The target was the chaperone protein DnaJ from Planktothrix, possibly a single domain of it: MDEKYYKILDLKPGVSLEEVRQAYRHLALIWHPDRYPQDSPFQIEAEAKFKEISHAYETLKTHLSYPTSPAPPTFTTPQLPQFPLPHLPPLLQLSP

The starting binder was an antibody Fv: VH: EVQLVQSGAEVKKPGASVKVSCKASGYTLTDGIIYWVRQAPGQGLEWIGEILVSLDLTNFNEKFKSRATLTVDTSTSTAYLELSSLRSEDTAVYYCARTKNKSYWGQGTLVTVSS VL: DIQMTQSPSSLSASVGDRVTITCKASQNIRGYLAWFQQKPGKAPKGLIYSASKLESGVPSRFSGSGSGTDFTLTISSLQPEDFATYYCQQMYTLLKTFGQGTKVEIK

Computed backbone of the complex, before any changes:
Amino acid sequence: MDEKYYKILDLKPGVSLEEVRQAYRHLALIWHPDRYPQDSPFQIEAEAKFKEISHAYETLKTHLSYPTSPAPPTFTTPQLPQFPLPHLPPLLQLSP
Amino acid sequence: EVQLVQSGAEVKKPGASVKVSCKASGYTLTDGIIYWVRQAPGQGLEWIGEILVSLDLTNFNEKFKSRATLTVDTSTSTAYLELSSLRSEDTAVYYCARTKNKSYWGQGTLVTVSS
Amino acid sequence: DIQMTQSPSSLSASVGDRVTITCKASQNIRGYLAWFQQKPGKAPKGLIYSASKLESGVPSRFSGSGSGTDFTLTISSLQPEDFATYYCQQMYTLLKTFGQGTKVEIK
Repeated sequence: MDEKYYKILDLKPGVSLEEVRQAYRHLALIWHPDRYPQDSPFQIEAEAKFKEISHAYETLKTHLSYPTSPAPPTFTTPQLPQFPLPHLPPLLQLSP
Repeated sequence: EVQLVQSGAEVKKPGASVKVSCKASGYTLTDGIIYWVRQAPGQGLEWIGEILVSLDLTNFNEKFKSRATLTVDTSTSTAYLELSSLRSEDTAVYYCARTKNKSYWGQGTLVTVSS
Repeated sequence: DIQMTQSPSSLSASVGDRVTITCKASQNIRGYLAWFQQKPGKAPKGLIYSASKLESGVPSRFSGSGSGTDFTLTISSLQPEDFATYYCQQMYTLLKTFGQGTKVEIK
């Protein structure tokens, strides 16, 4: 379902492909497995999360890039600035 | 035998730019993260930024974000740091590094910024 | 930004001594901490990753411990080649902050 893929990228439906790309790039900086040592306890979580965000990105990119529907709405809304703080990884949701 | 070999020392005037190279050998620089650290004379280590090679994604210390550029040339397995609008405070040894389970560091490149 | 504070700033020790260096993070960084050794005029050398795991080729007299905000590097029996400056680095956030360093000098 398209809504779940937006949620995986911390977005709301209706944002542009460029906004989807920027959300993916931000999350990839955090979750890419190259960031974690092979025997790190965090490696398995990072691999799983990176697969999830990559799948969401590729699915939305395909949906928003093909002319099977009208061009995606252009939003000037502040939905994209709902990224997590750029210096804090999404793992902050794992608060004590 | 992973090695990172950096370009030689540079002397620059304030306002100029410098481009430091970091050539990887012992593996092909197509993935992983290369990050850059500097050390001013008598000072500690300061993280500048990093490049995630496979996706060409960069991330910077905010202090350097407006003046620093990180690139990788995969055909030569060489990473680059370019720092513009140099000031005397930018005088430092600049290191490239690759860190995962074992860290690999370049030998350092002294950049001196003086009138 | 996560601030990393090392203690002590410097210490004097003799060969054979047990040396303990601490590193305190201003926020919880779980186990995303590394330790490095640096000798004058040389590049840093990695010792410990993920708070407690030795890099390959690092002598077993080095050990790391801690999680959350408080971390320790221990040298169980100081050797002549261990006189150096030691740095911690957090890798929890995108801004990979170093501690200010701890200089270990010969007494």

Numbering runs sequentially along each chain. Binder residues are labelled VH or VL, and unlabelled residues belong to DnaJ. The site centred on His32, Asp34, Arg35, Tyr36 and Pro37, flanked by helical residues including Leu29, Phe42 and Phe50. All structures, and all verdicts on whether a swap helped binding, came from computation rather than measurement.

## Round 1: VH Leu55

VH L55N brought a large predicted loss in complex formation. The leucine had rested against His32 and Phe50, whereas the asparagine variant yielded no reliable pose. A polar amide was probably a poor partner for these rings.

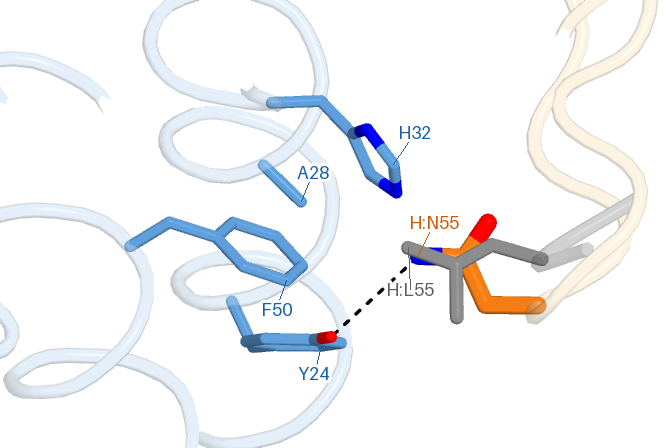
VH L55N near Tyr24, Ala28, His32 and Phe50, with the old side chain gray, the new one orange and target residues blue. Here and below, any dashes link polar atoms that lie close in one sampled model; the text follows the consensus of the predictions, so the two can differ.

## Round 2: VH Ile33

The VH I33G variant, set against the incumbent, was predicted to bind far more weakly. Isoleucine had lain against Asp34 and Arg35; with glycine, the complex could not be modelled with confidence. Removing the side chain presumably left a gap and loosened CDR-H1.

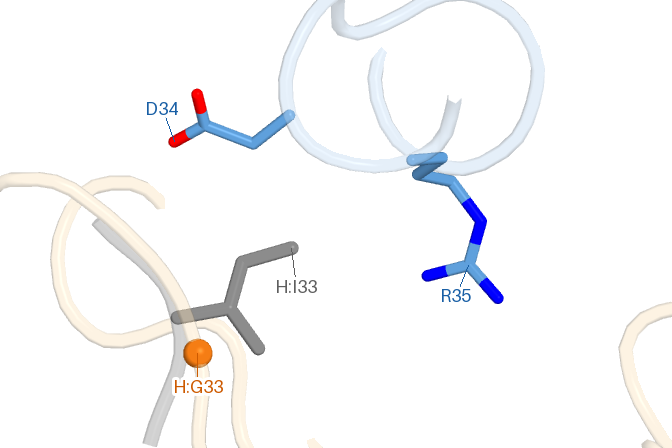
VH I33G beside Asp34 and Arg35.

## Round 3: VH 32, 54, 57 and VL 53

Predicted affinity after VH G32R, S54I and L57T with VL K53S was greatly reduced. VH Gly32 had hydrogen-bonded to Asp34 through its backbone, and VH Ser54 to His32. VH Leu57 had touched Arg25, Ala28 and Leu29, while VL Lys53 paired with Asp39. No dependable pose emerged, and no single swap could be blamed.

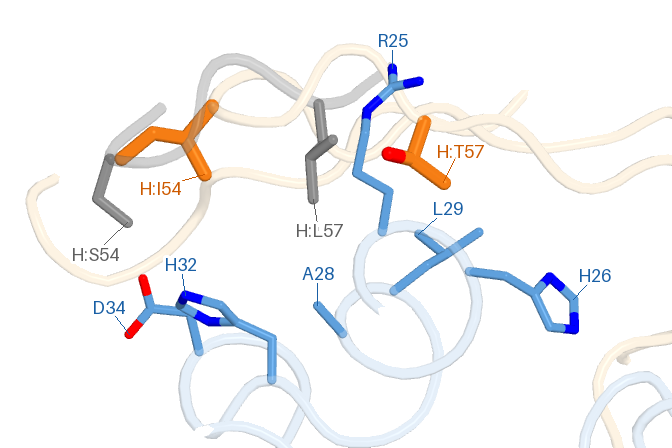
VH L57T and S54I near Arg25, Ala28, Leu29 and His32.

## Round 4: VL Lys96

With VL K96Y, predicted binding went up. Lysine had placed a positive charge near Arg35, whereas tyrosine hydrogen-bonded to it, probably replacing repulsion with attraction. VH Lys100 also gained contact with Asp34, although VL Arg30 left Phe42. This variant became the incumbent.

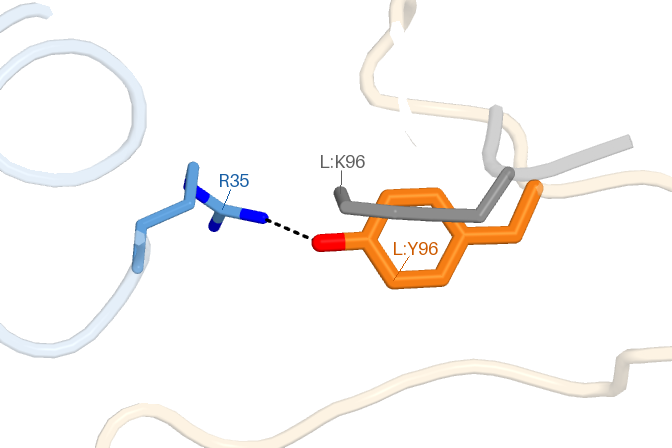
VL K96Y beside Arg35.

## Round 5: VH Leu52

The computed consequence of VH L52Y was a large loss of binding. Leucine had packed against His32. Tyrosine kept that contact, reached Leu29 and Arg35, and hydrogen-bonded to Arg35 and the Leu29 backbone. These additions did not explain the loss, although a shift in pose suggested that the ring was hard to accommodate.

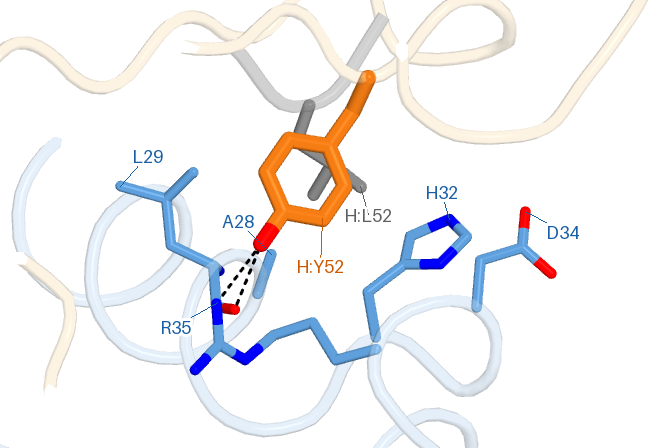
VH L52Y among Leu29, His32 and Arg35.

## Round 6: VL Leu94

The VL L94R variant was a much weaker predicted binder than the incumbent. Leucine had touched Leu29 and Arg35; arginine met Ile30 instead, in a shifted pose. A charged side chain probably suited this partly nonpolar surface poorly.

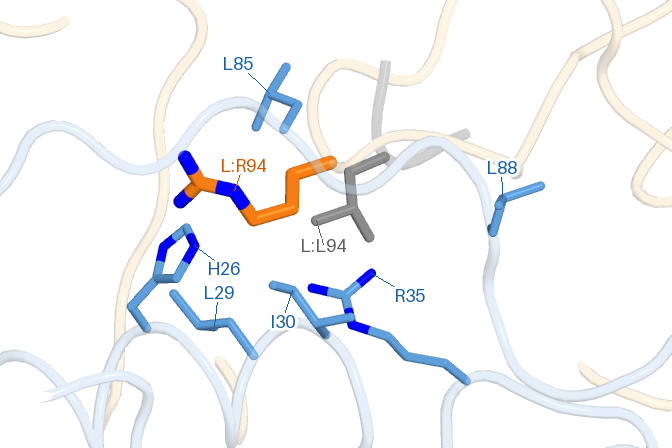
VL L94R near Leu29, Ile30 and Arg35.

## Round 7: VH 31, 32, 55 and VL 50

Modelled affinity after VH D31E, G32A and L55I with VL S50T was reduced. VH Ala32 lacked glycine's backbone bond to Asp34, and VH Ile55 kept Phe50 but lost His32. VH Glu31 and VL Thr50 remained marginal. The binder moved, and new salt bridges from VH Arg98 and VH Lys100 to Asp34 evidently did not compensate.

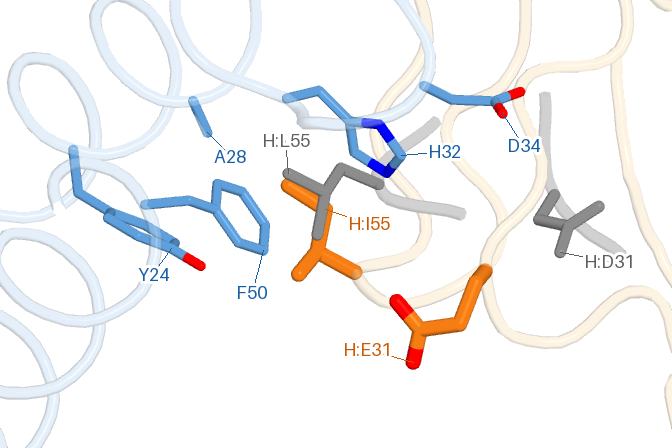
VH L55I and D31E near His32, Asp34 and Phe50.

## Round 8: VH Asp31

With VH D31R, predicted binding stayed about level, and the incumbent was retained. Aspartate had only grazed Asp34, whereas arginine formed a salt bridge with it. However, the pose changed, parting VH Ile33 from Asp34 and VL Tyr32 from Tyr36, which may have cancelled the benefit.

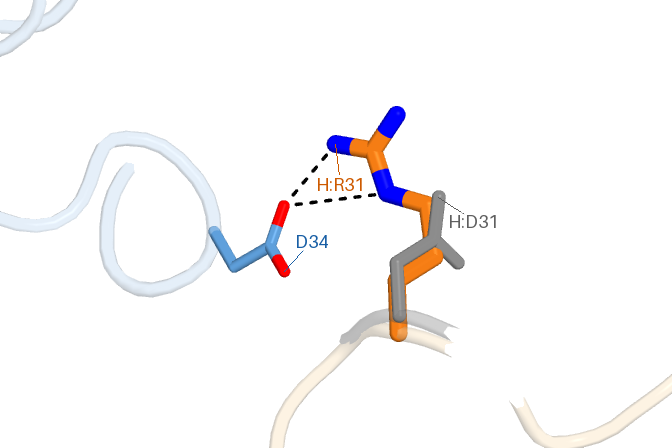
VH D31R beside Asp34.

## Round 9: VH 101 and VL 50, 94, 96

VH N101K with VL S50A, L94E and Y96G produced a large predicted loss. VH Lys101 gave up asparagine's contact with Pro37 and its bond to the Gln38 backbone. VL Gly96 lost the bond to Arg35, VL Glu94 merely brushed Ile30 and Arg35, and VL Ala50 stayed peripheral. The damage may have been cumulative.

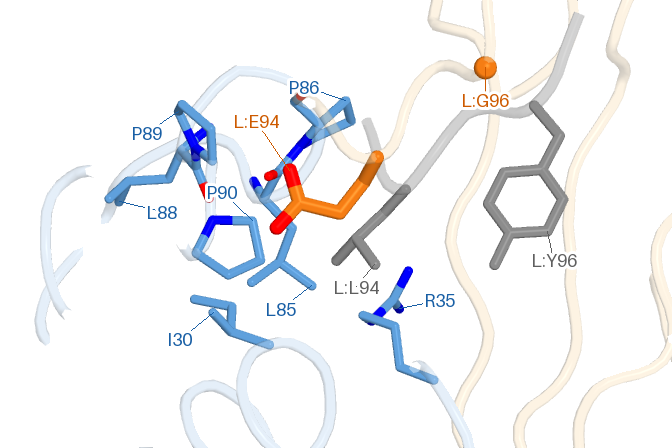
VL L94E and Y96G near Ile30 and Arg35.

## Round 10: VH 50, 59 and VL 49, 96

The variant carrying VH E50Q and N59H with VL Y49W and Y96F was expected to bind far less well than the incumbent. VH Gln50 lacked the charge that had paired with Arg35, and VL Phe96 lacked the hydroxyl for bonding to it. VH His59 loosened from Leu29, while VL Trp49 still met Pro37. Losing both polar partners of Arg35 was a plausible cause, though neither change was isolated.

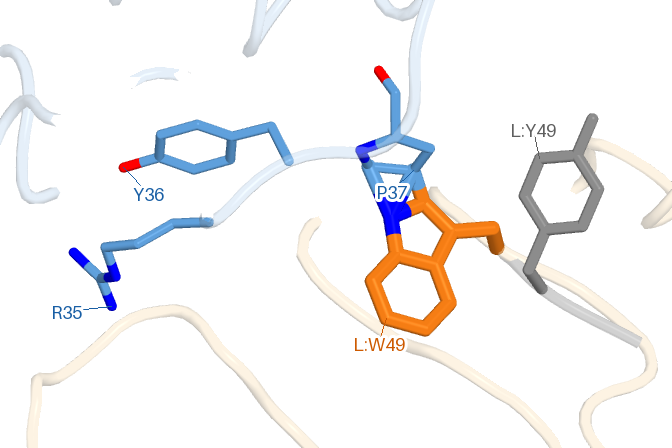
VL Y49W near Arg35, Tyr36 and Pro37.

## Round 11: VL Tyr32

Predicted affinity after VL Y32L was improved. Leucine preserved tyrosine's contacts with Tyr36 and Phe42 and added Pro37, while the adjusted pose brought VL Leu94 onto Ile30. The smaller nonpolar side chain perhaps nestled better among these rings. The swap was carried forward.

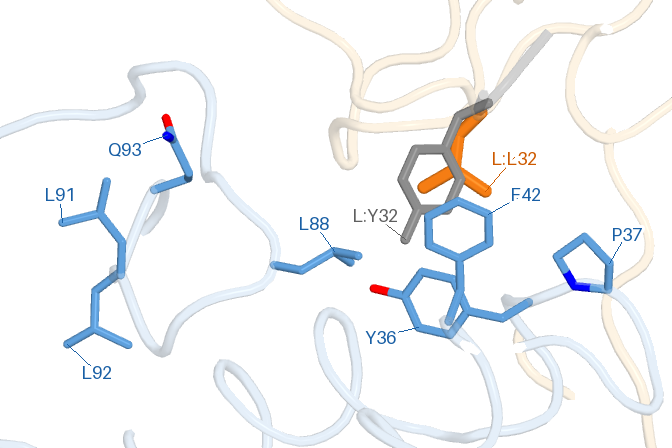
VL Y32L beside Tyr36, Pro37 and Phe42.

## Round 12: VH 32, 50, 55 and VL 96

With VH G32A, E50N and L55D plus VL Y96W, computed binding fell sharply. VH Asn50 and VL Trp96 both failed to hold Arg35, and VH Ala32 lost the bond to Asp34. VH Asp55 traded packing on His32 and Phe50 for a hydrogen bond to His32. New CDR-L3 backbone bonds to Arg35 apparently could not offset these losses.

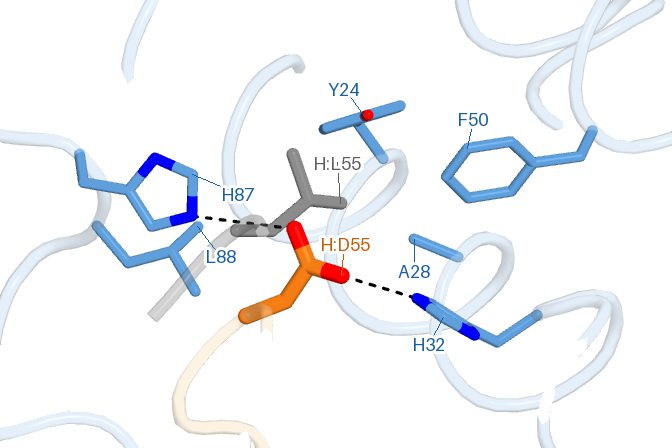
VH L55D near His32 and Phe50.

## Round 13: VH 55, 100 and VL 49, 96

VH L55Y and K100E with VL Y49F and Y96S meant a large modelled loss in complex formation. The original residues had engaged His32 and Phe50, Asp34 and Pro37, Pro37, and Arg35, respectively. No trustworthy pose remained. Repulsion between VH Glu100 and Asp34 was one possible contributor.

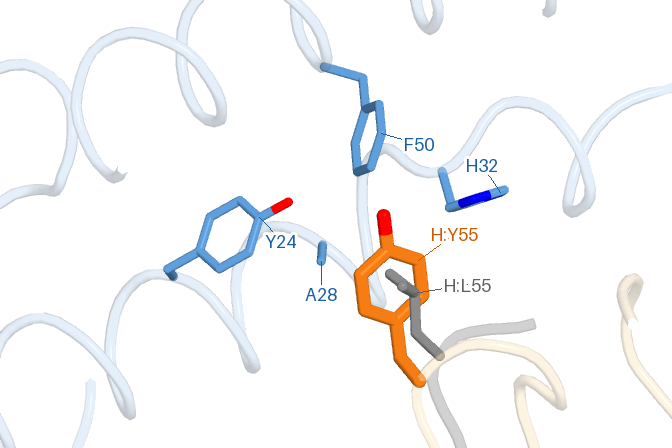
VH L55Y near His32 and Phe50.

## Round 14: VH Ile33

The VH I33L variant was predicted to be roughly equivalent to the incumbent and was not adopted. Leucine lay against Arg35 as isoleucine had, although VL Leu94 lost touch with that residue. Compared with glycine, this suggested that nonpolar bulk mattered more than branching.

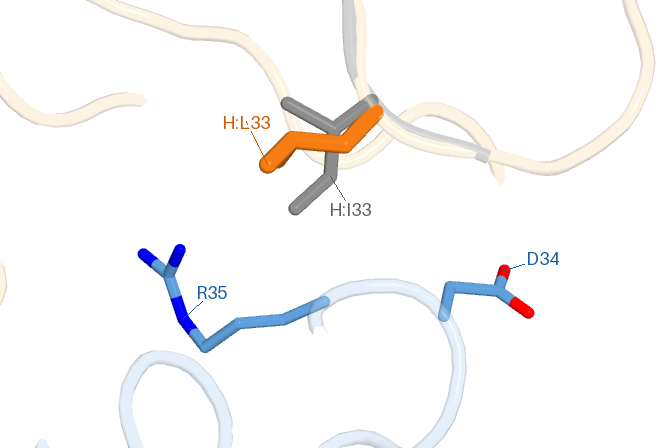
VH I33L beside Asp34 and Arg35.

## Round 15: VL Lys53

Expected affinity after VL K53N was essentially unchanged, so the incumbent stood. The lysine's early salt bridge to Asp39 had already lapsed, and neither residue touched the target consistently.

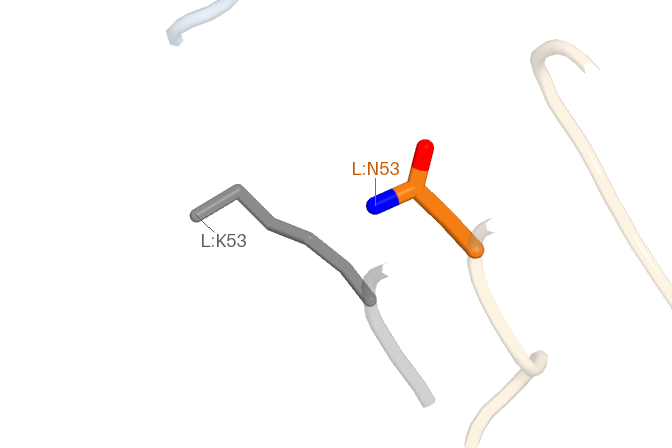
VL K53N, with no target residue close enough to draw.

## Round 16: VH 33, 101 and VL 32, 93

With VH I33G and N101D plus VL L32Y and T93G, predicted binding dropped steeply. The swaps replaced residues contacting Arg35, Pro37, Gln38, Tyr36 and Phe42; only VL Thr93 had lacked a stable partner. No credible pose was found. VH I33G had been severely damaging alone and may have sufficed here.

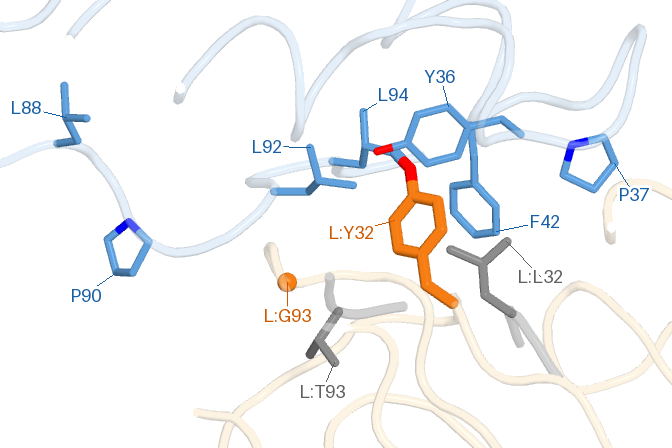
VL L32Y and T93G near Tyr36, Pro37 and Phe42.

## Round 17: VH 31, 33 and VL 53, 92

VH D31S and I33L with VL K53N and Y92S gave a predicted gain in binding, and all were kept. VH Leu33 still met Arg35, and VL Asn53 remained uninvolved; each had been neutral alone. VH Ser31 removed a negative charge near Asp34, while VL Ser92 grazed Leu92 where tyrosine had made no lasting contact. Neither serine was tested alone, and the contacts did not clearly explain the gain, since VL Leu32 lost Pro37 and VL Leu94 lost Arg35.

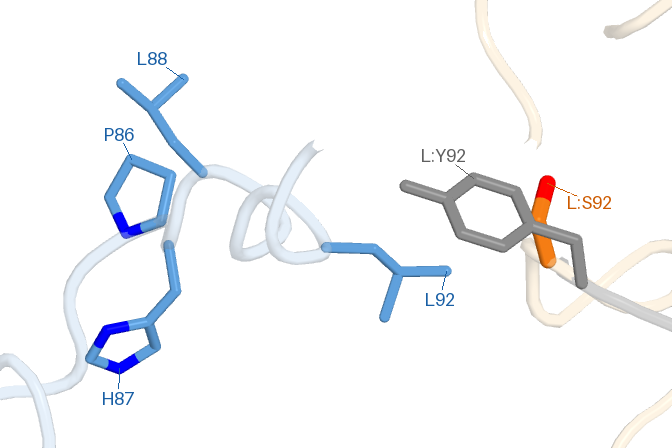
VL Y92S near His87, Leu88 and Leu92.

## What the target favored

The best design combined VH D31S and I33L with VL Y32L, K53N, Y92S and K96Y. Its interface was confidently modelled, and its predicted binding far exceeded that of the start: VH: EVQLVQSGAEVKKPGASVKVSCKASGYTLTSGLIYWVRQAPGQGLEWIGEILVSLDLTNFNEKFKSRATLTVDTSTSTAYLELSSLRSEDTAVYYCARTKNKSYWGQGTLVTVSS VL: DIQMTQSPSSLSASVGDRVTITCKASQNIRGLLAWFQQKPGKAPKGLIYSASNLESGVPSRFSGSGSGTDFTLTISSLQPEDFATYYCQQMSTLLYTFGQGTKVEIK

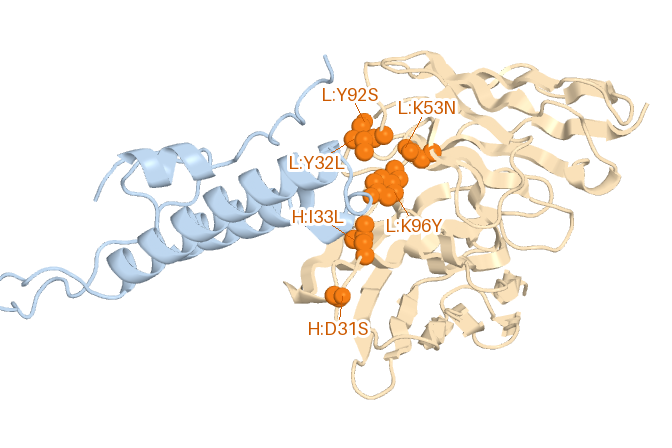
The final complex, with DnaJ pale blue, the binder pale orange and side chains differing from the start as orange spheres.

The predictions favored surrounding Arg35 with an acid at VH 50, a hydrogen-bonding tyrosine at VL 96, and isoleucine or leucine at VH 33. They also favored leucine at VH 52 and VH 55 against His32 and neighboring Phe50, at VL 32 against Tyr36 and Phe42, and at VL 94 against Leu29 and Ile30. VH Gly32, Ser54 and Asn101 supplied hydrogen bonds to Asp34, His32 and Gln38, although these positions, like VH 50, were varied only in combination. VH 31 and VL 53 were more tolerant.

The models argued against lysine at VL 96, arginine at VL 94, glycine at VH 33, tyrosine at VH 52 and polar replacements at VH 55. Extra hydrogen bonds or salt bridges did not improve predicted binding when existing packing was lost in exchange.